Swapping residues in an antibody against a bacterial winged helix-turn-helix domain

Our target is a winged helix-turn-helix domain-containing protein from Bacteroidales, and the binder is an antibody Fv, one heavy-chain and one light-chain variable domain.

Target sequence: MDNNQISINADIVLQLMNNTPSGLTYNELKERCHLSDKDLSMAIGWLVRENKIMYLSDLDNDRLYLNVYFYF
Starting antibody, heavy-chain then light-chain: VH: EVQLVQSGAEVKKPGESLRISCKGSGYTFTNYFITWVRQMPGKGLEWMGRIDPSDSDTNYSPSFQGHVTISADKSISTAYLQWSSLKASDTAMYYCARGIGNINIWLVYWGQGTLVTVSS VL: DIQMTQSPSSLSASVGDRVTITCRASQSINGYLNWYQQKPGKAPKLLIYAAETLASGVPSRFSGSGSGTDFTLTISSLQPEDFATYYCQQDQPNTPWTFGQGTKVEIK

In silico complex, binder last:
């Protein structure tokens, strides 16, 4: 795994998140993206660090949500 | 209980300055954005902008960029909407609101509104 | 900018009626569509977010559906407290967020 592949995997996850405003669980992401647990976890970590996706403590803690503010 | 309490109605003349306020209580003020929404008389709703009270980071709708200033004083859990020179077209109801979180426009808590009337 | 057009602009209905309000986006907004209710002299109240998810405390007679450009708010059996103005609102990333012009639901 190199930095380029982590970025590509993050873009795949972001595209799925971008289409699902109600959020996706880890298992739902895994079913849709065909990434290993390791690769998916690294992609999620990349996106969380970039503030592009996150968990909401006031909602379902098992779901990741797209941050619509990162485009501003 | 989460509450947003806004300052009272204002009657102003064109060219005057104004700052209206929104005080949050019942939650950690710095953890959530405060959003401002305008409603002109007899019209619908308009998203104006938002502030992150923890660091004063702001975003504005393009329609409002440069026309208003959004600020906050986190020491008193208060956000502000400010005009340096009011116009008659600024006559409207102004709401502050807070979302479920800081990632979308799911505005679940609203202030009571502040009516601003600008006339000569 | 994405224009949100509601239909109808107003309607008259009786208690117990099924009411349907539509909202059309000028371009695809996927499911980034919220519905608000506003009664005269009151702040708006969030009803539906992410096209179809009921906000906490909202009665189950309210439902949302749609994706892409065409969305619907349905009130399955209109109650006296439901006479209000309803706004759709899009929060899609990469564009300014906009509200529909509103649909006023009045007593027949």
């Amino acid at each position: 795994m190199d930095n380029n592949q982590i970025s590509i995997n993050a873009d795949i996850v972001l595209q799925l998140m971008n289409n699902t405003p109600s959020g996706l669980t880890y298992n739902e992401l895994k079913e849709r993206c065909h990434l290993s647990d390791k690769d998916l976890s690294m992609a999620i970590g990349w996106l969380v660090r970039e503030n592009k996706i996150m968990y909401l403590s006031d909602l379902d803690n098992d779901r990741l949500y797209l941050n619509v503010y990162f485009y501003f | 209980e989460v509450q947003l309490v806004q300052s009272g109605a204002e009657v102003k003349k064109p060219g005057e300055s104004l700052r209206i306020s929104c005080k949050g209580s019942g939650y950690t003020f710095t953890n959530y954005f405060i959003t401002w929404v305008r409603q002109m008389p007899g019209k619908g709703l308009e998203w104006m902008g938002r502030i992150d009270p923890s660091d004063s980071d702001t975003n504005y709708s393009p329609s409002f960029q440069g026309h208003v200033t959004i600020s906050a004083d986190k020491s008193i859990s208060t956000a502000y909407l400010q005009w340096s020179s009011l116009k008659a077209s600024d006559t409207a109801m102004y709401y502050c609101a807070r979302g479920i979180g800081n990632i979308n426009i799911w505005l679940v808590y609203w202030g009571q509104g502040t009516l601003v009337t600008v006339s000569s | 900018d994405i224009q949100m057009t509601q239909s109808p602009s107003s309607l008259s209905a009786s208690v117990g009626d099924r009411v349907t309000i539509t909202c059309r986006a000028s371009q695809s907004i996927n499911g980034y569509l919220n519905w608000y209710q506003q009664k005269p002299g009151k702040a708006p109240k969030l009803l539906i977010y992410a096209a179809e998810t009921l906000a906490s405390g909202v009665p189950s007679r309210f439902s949302g559906s749609g994706s892409g450009t065409d969305f619907t708010l349905t009130i399955s059996s209109l109650q006296p407290e439901d006479f209000a103005t309803y706004y759709c609102q899009q929060d899609q990333p990469n564009t300014p967020w906009t509200f529909g012009q509103g649909t006023k639901v009045e007593i027949k």

Every structure here is a computer model, and every effect on binding is an estimate from such models; nothing has been tested at the bench. Residues are counted straight along each chain, so the numbers differ from the usual antibody schemes.

Now the site. The antibody sits on three neighboring parts of the target: the end of a helix and the turn after it (N18, P21, S22), a loop carrying M54, L56, D58 and L59, and the tail of the chain, from Y65 to F72. Most of this is greasy or aromatic, and D58 brings a negative charge. In the starting model, heavy-chain Y32 hydrogen-bonds to D58 and heavy-chain R98 forms a salt bridge with it. Heavy-chain I100, I103 and W106 cover the greasy loop. Light-chain Y32 handles the helix end, and light-chain P93, N94 and W97 lie along the tail.

We go one trial at a time, always changing the best design so far.

Trial 1. Heavy-chain R98K + N102W is predicted to render the binder less potent at binding the target, so the starting design stays. R98 holds the salt bridge to D58, while N102 only grazes N67 and Y69. After the swaps, the model can't place either new side chain with confidence. Lysine keeps the positive charge, so charge alone doesn't explain the drop. Tryptophan is far bulkier than asparagine and may not fit, but the two swaps can't be separated.

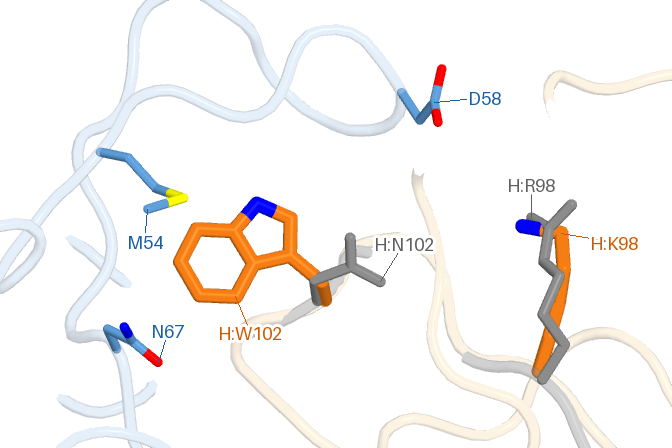
Close-up of heavy-chain N102W and R98K, with old side chains in gray, new ones in orange and the target's M54, D58 and N67 in blue. In every panel, a dashed line is a polar contact in that particular model; a bond that most other predictions lack is treated as absent in the text.

Trial 2. With light-chain T53V + D91M, the predicted affinity of the binder for the target stays about where it was, and the swaps aren't kept. Position 53 brushes S22 before and after, and position 91 brushes V68 before and after. Heavy-chain W106 picks up a contact with L56, without visible benefit. Presumably, side chains this marginal to the interface have little to gain or lose.

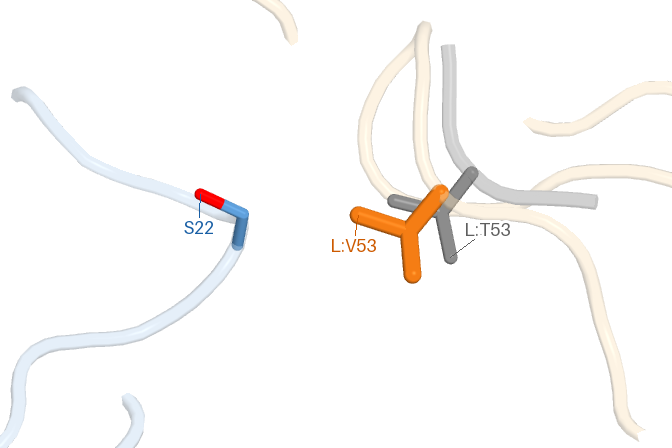
Close-up of light-chain T53V beside the target's S22.

Trial 3. Predicted affinity for the variant with heavy-chain W106F and light-chain Y32M goes down, and the best design so far is unchanged. W106 rests on L59 and Y65. Light-chain Y32 touches N18, P21, L66 and V68, and its side chain hydrogen-bonds to the backbone of N18. Neither replacement gets a reliable position in the model. Methionine is greasy enough for P21 and L66 but has no hydroxyl to replace tyrosine's, which may be part of the loss. The smaller ring at 106 may be another part.

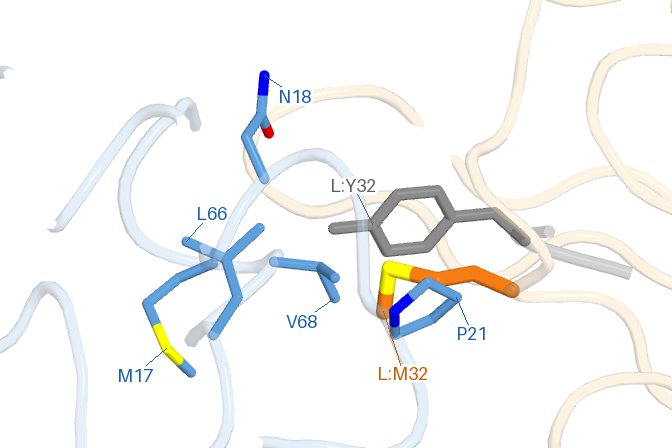
Close-up of light-chain Y32M, the variant laid onto the earlier design's pose, with the target's M17, N18, P21, L66 and V68.

Trial 4. What heavy-chain N102S + light-chain Y32W does to binding, by prediction, is strengthen it. Both swaps are carried forward. Light-chain W32 keeps everything Y32 had: the side-chain hydrogen bond to the backbone of N18, and the contacts with N18, P21, L66 and V68. Tryptophan is a larger aromatic that can still hydrogen-bond, which plausibly suits this mixed patch. Heavy-chain S102 now grazes M54 and L56 instead of N67 and Y69. Elsewhere, W106 gains P21, while heavy-chain R50 loses Y69 and I103 loses N67. The credit belongs to the pair.

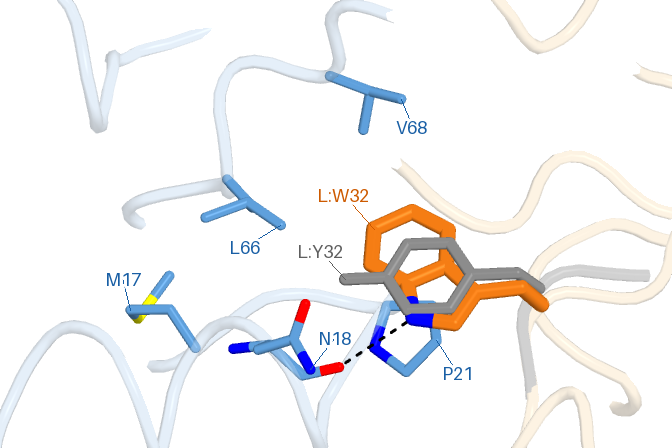
Close-up of light-chain Y32W with the target's M17, N18, P21, L66 and V68.

Trial 5. Heavy-chain G101I is predicted to render the binder much less potent at binding the target, and it is dropped. This swap is made alone, so the large fall is its own. G101 sits in the third heavy-chain loop, lightly touching L56 and D58. Isoleucine has no dependable position there. Glycine is the smallest and most flexible residue, so the likely trouble is a bulky, stiffer one in a tight stretch of loop.

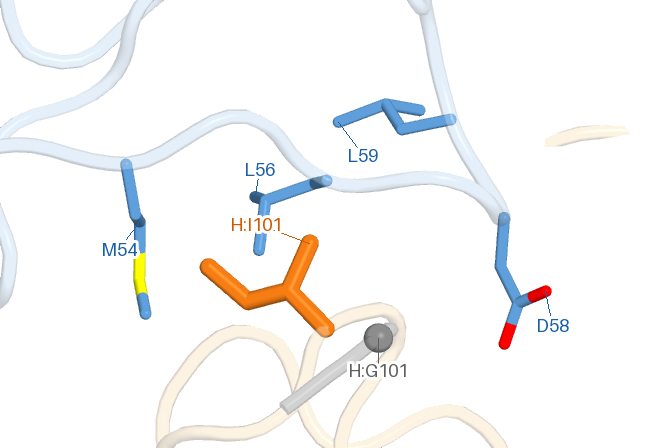
Close-up of heavy-chain G101I, the variant laid onto the earlier design's pose, with the target's M54, L56, D58 and L59.

Trial 6. With heavy-chain I103V + light-chain Y49E, the predicted affinity of the binder for the target falls a long way, and the best design so far stands. I103 lies against L56, and light-chain Y49 lies against L59. Both contacts become unreadable once the residues change. A negatively charged glutamate facing a leucine is a poor match on general grounds, and valine is a little smaller than isoleucine. How much each contributes is unknown.

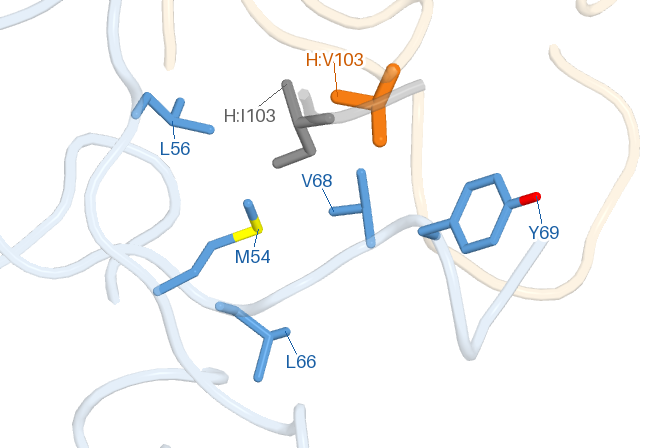
Close-up of heavy-chain I103V with the target's M54, L56, L66, V68 and Y69.

Trial 7. Predicted affinity for the light-chain Y49T + T95L variant goes down sharply, so neither swap is kept. Y49 again starts out against L59, and T95 just reaches Y71. The model places neither threonine 49 nor leucine 95 with any certainty. Threonine is small and has no ring, so it probably can't cover L59 as tyrosine does. Leucine at 95 may also do harm, and this trial can't tell us.

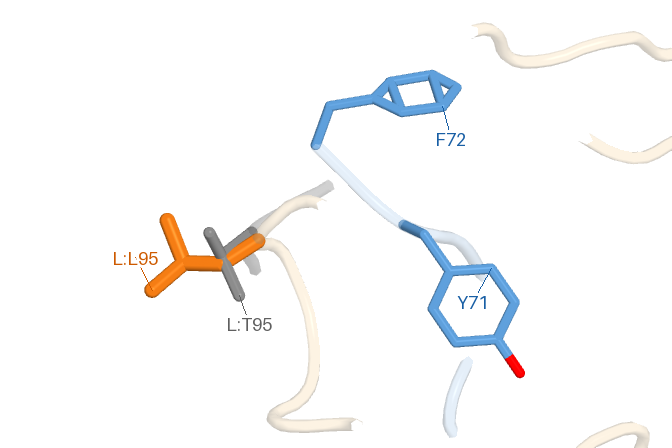
Close-up of light-chain T95L with the target's Y71 and F72.

Trial 8. What light-chain W32F + D91Q does to binding, in the models, is weaken it severely. We keep W32 and D91. W32 holds the hydrogen bond to the backbone of N18 and touches N18, P21, L66 and V68; D91 only skims V68. Neither new side chain settles into a trustworthy position. Phenylalanine is aromatic and greasy but can't make a side-chain hydrogen bond like tryptophan's, so the lost polar group is a reasonable suspect. D91Q remains a possible contributor.

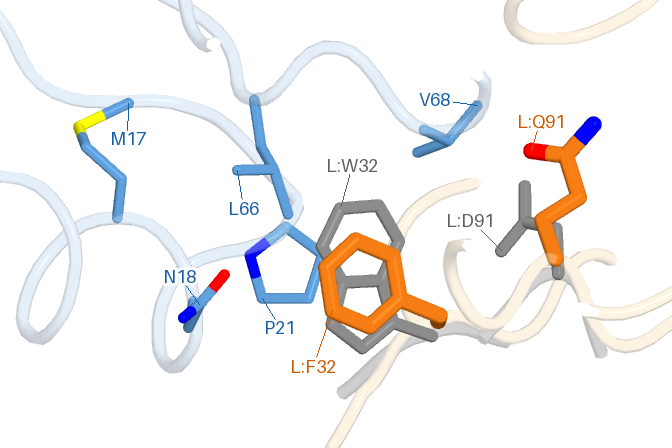
Close-up of light-chain W32F and D91Q with the target's M17, N18, P21, L66 and V68.

Trial 9. Heavy-chain F33W + light-chain N94G is predicted to render the binder more potent at binding the target, and both swaps are carried forward. F33 has no lasting contact in the best design so far, whereas W33 lies against Y69 and F72. A larger aromatic surface beside an aromatic tail is a sensible fit. Light-chain N94 rests on Y71, and G94 merely grazes it. Around them, heavy-chain N59 reaches F72, and S102 hydrogen-bonds to D58 through both its backbone and its side chain. W106 loses L59, and light-chain W97 loses V68. Again, the pair shares the credit.

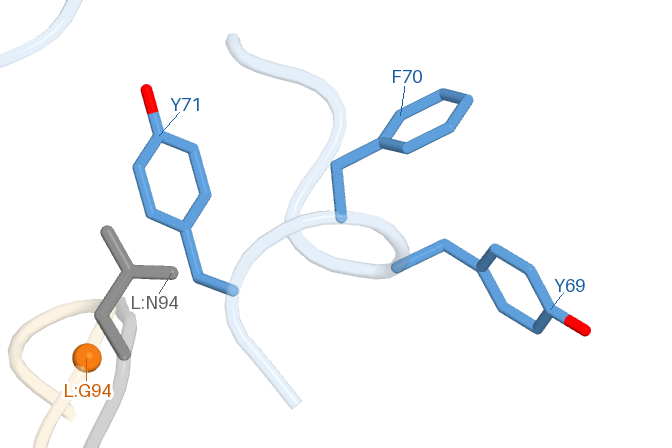
Close-up of light-chain N94G with the target's Y69, F70 and Y71.

Trial 10. With heavy-chain N59Y + light-chain W32N, the predicted affinity of the binder for the target drops heavily, and the swaps are left behind. N59 sits against F72. W32 still bonds to the backbone of N18 and covers P21, L66 and V68. Both replacements are too uncertain to read. Asparagine can hydrogen-bond, but it is small and polar with no ring, so it probably leaves the greasy neighbors uncovered. The share due to tyrosine 59 stays open.

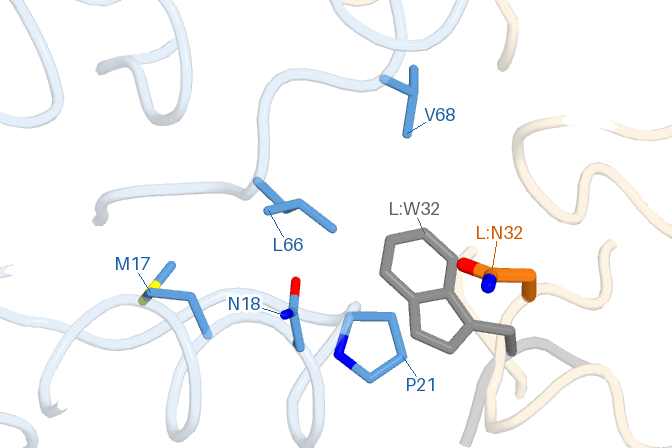
Close-up of light-chain W32N with the target's M17, N18, P21, L66 and V68.

Trial 11. Predicted affinity for the variant with heavy-chain Y32N and light-chain W97H goes down, and the best design so far remains. Heavy-chain Y32 hydrogen-bonds to D58; N32 has no stable contact with the target at all. Light-chain position 97 stays against F72 as either tryptophan or histidine. The visible loss is therefore at D58, perhaps because asparagine is too short to reach it. Histidine's smaller ring could still cost something.

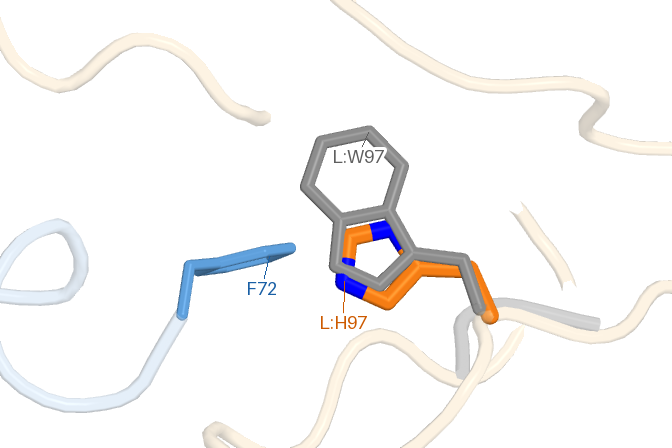
Close-up of light-chain W97H with the target's F72.

Trial 12. What heavy-chain R50Q + light-chain P93L does to binding, by prediction, is weaken it, so both are rejected. R50 lightly touches Y69 and F72, while Q50 just meets F70. P93 lies on L66 and Y71; L93 moves to V68 and Y69. Light-chain P96 gains F70 and W97 gains V68, but heavy-chain W47 loses F72 and S102 loses both hydrogen bonds to D58. Losing polar partners for a charged residue is a plausible cost, though neither swap can be singled out.

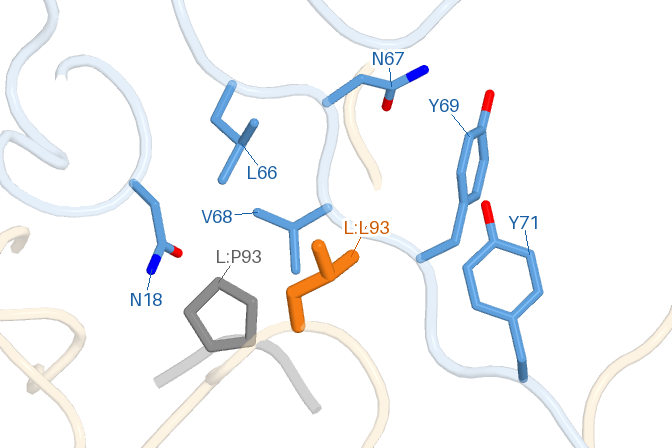
Close-up of light-chain P93L with the target's N18, L66, N67, V68, Y69 and Y71.

Trial 13. Heavy-chain I103V + I105A is predicted to render the binder far less potent at binding the target, and the isoleucines stay. I103 now covers L56, L59 and Y65, and I105 sits against V68. Neither smaller side chain can be located with confidence. Both swaps trim greasy bulk facing greasy neighbors, which probably leaves the contact thinner. Which of them costs more is unresolved.

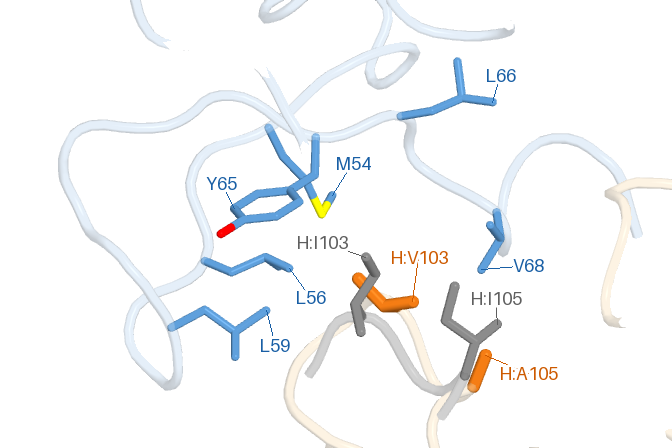
Close-up of heavy-chain I103V and I105A with the target's M54, L56, L59, Y65, L66 and V68.

Trial 14. With heavy-chain I100M, the predicted affinity of the binder for the target rises, and M100 joins the best design so far. This swap is made alone, so the gain is its own. Isoleucine and methionine both lie against L59, and the contacts show no difference that accounts for the improvement. Methionine is longer and more flexible, which may let it settle better against leucine, but that is only a guess.

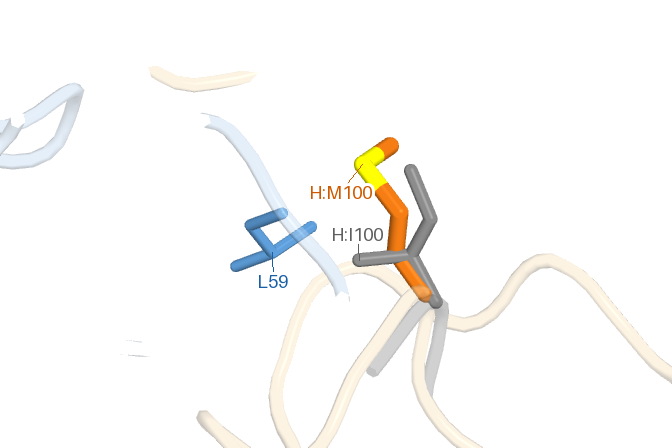
Close-up of heavy-chain I100M with the target's L59.

Trial 15. Predicted affinity for the heavy-chain I103L variant goes down, and I103 is kept. Leucine touches the same three residues as isoleucine: L56, L59 and Y65. The one listed loss is away from the swap, where heavy-chain W47 no longer meets F72. The two side chains have the same atoms, branched differently, so a small difference in shape may be what matters here. The contacts alone don't settle it.

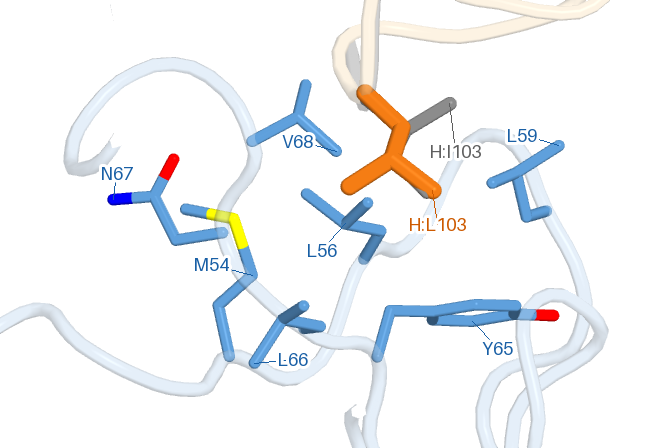
Close-up of heavy-chain I103L with the target's M54, L56, L59, Y65, L66, N67 and V68.

Trial 16. What light-chain G94I does to binding, in the models, is weaken it badly, and G94 stays. As a single swap, it carries the whole loss. G94 pairs with Y69 through a backbone-to-backbone hydrogen bond. With I94 that bond is gone, leaving a faint touch on Y71, while neighboring P93 trades L66 for V68. Isoleucine's bulk probably keeps the backbone from its partner.

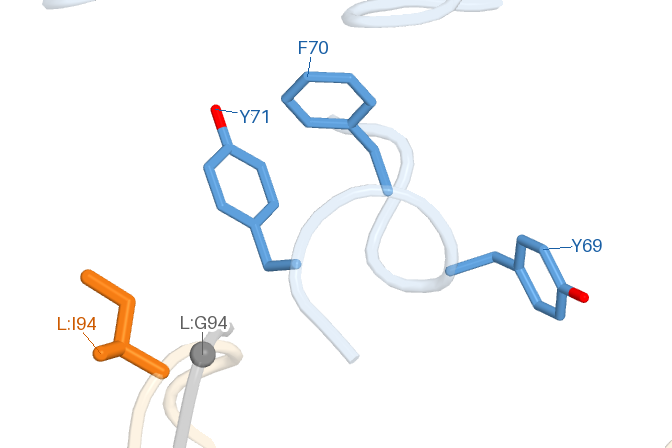
Close-up of light-chain G94I with the target's Y69, F70 and Y71.

Trial 17. Heavy-chain I103L + I105R is predicted to render the binder more potent at binding the target, and both swaps are carried forward. L103 covers L56, L59 and Y65, just as I103 does, and R105 keeps the contact with V68. Light-chain W32 regains N18, and G94 adds a backbone-to-backbone hydrogen bond with Y71; W106 gives up P21 and S22. I103L alone lowers the prediction in this same background, so R105 makes the difference when L103 is present. Arginine's long carbon chain can lie against valine while its charge points elsewhere, a possible reason. I105R by itself is untried.

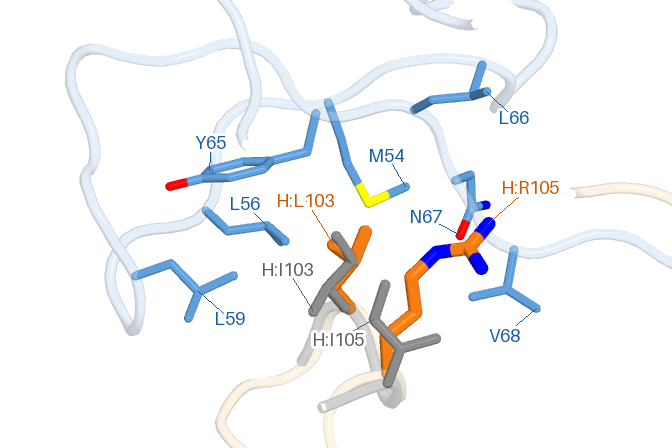
Close-up of heavy-chain I103L and I105R with the target's M54, L56, L59, Y65, L66, N67 and V68.

Trial 18. With heavy-chain W106V, the predicted affinity of the binder for the target falls steeply, and W106 stays. It is a single swap, so the loss is its own. W106 lies against Y65, and valine finds no dependable place there. Valine is much smaller and has no ring, so it probably can't fill the space beside that tyrosine.

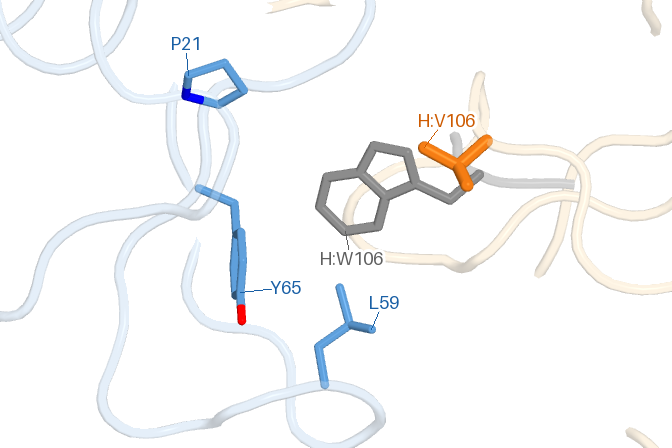
Close-up of heavy-chain W106V, the variant laid onto the earlier design's pose, with the target's P21, L59 and Y65.

That leaves the design from trial 17 as the overall best, predicted to bind far better than the start. It carries heavy-chain F33W, I100M, N102S, I103L and I105R, and light-chain Y32W and N94G. Its modeled interface earns moderate confidence, not certainty.

Final antibody, heavy-chain then light-chain: VH: EVQLVQSGAEVKKPGESLRISCKGSGYTFTNYWITWVRQMPGKGLEWMGRIDPSDSDTNYSPSFQGHVTISADKSISTAYLQWSSLKASDTAMYYCARGMGSLNRWLVYWGQGTLVTVSS VL: DIQMTQSPSSLSASVGDRVTITCRASQSINGWLNWYQQKPGKAPKLLIYAAETLASGVPSRFSGSGSGTDFTLTISSLQPEDFATYYCQQDQPGTPWTFGQGTKVEIK

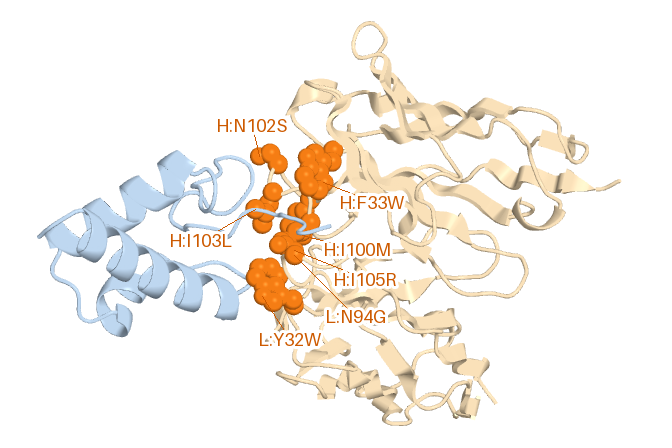
The whole final complex, target in pale blue and binder in pale orange, with the side chains that differ from the start shown as orange spheres.

So what does this target want from a binder? At the helix end, the predictions favor tryptophan at light-chain 32: a large aromatic that also hydrogen-bonds to the backbone of N18. Methionine, phenylalanine and asparagine there all appear in losing pairs.

On the greasy loop, they favor a full-sized set in the third heavy-chain loop: methionine at 100 against L59, and tryptophan at 106 against Y65. Position 103 wants a greasy side chain larger than valine, and leucine pays off only alongside R105. Keep glycine at 101.

At D58, they favor hydrogen-bonding partners, heavy-chain Y32 and S102. R98 is best left alone, though its only test came with a second swap.

Along the tail, they favor tryptophan at heavy-chain 33, and glycine at light-chain 94, where the backbone does the bonding. Isoleucine at 94 is clearly disfavored; the gains from W33 and G94 came together, so their shares are unknown.

Finally, be wary of shrinking the residues that cover greasy surface, of crowding tight loop positions, and of changing light-chain Y49, which sits in two heavily losing pairs. These are leanings from models, and only an experiment can confirm them.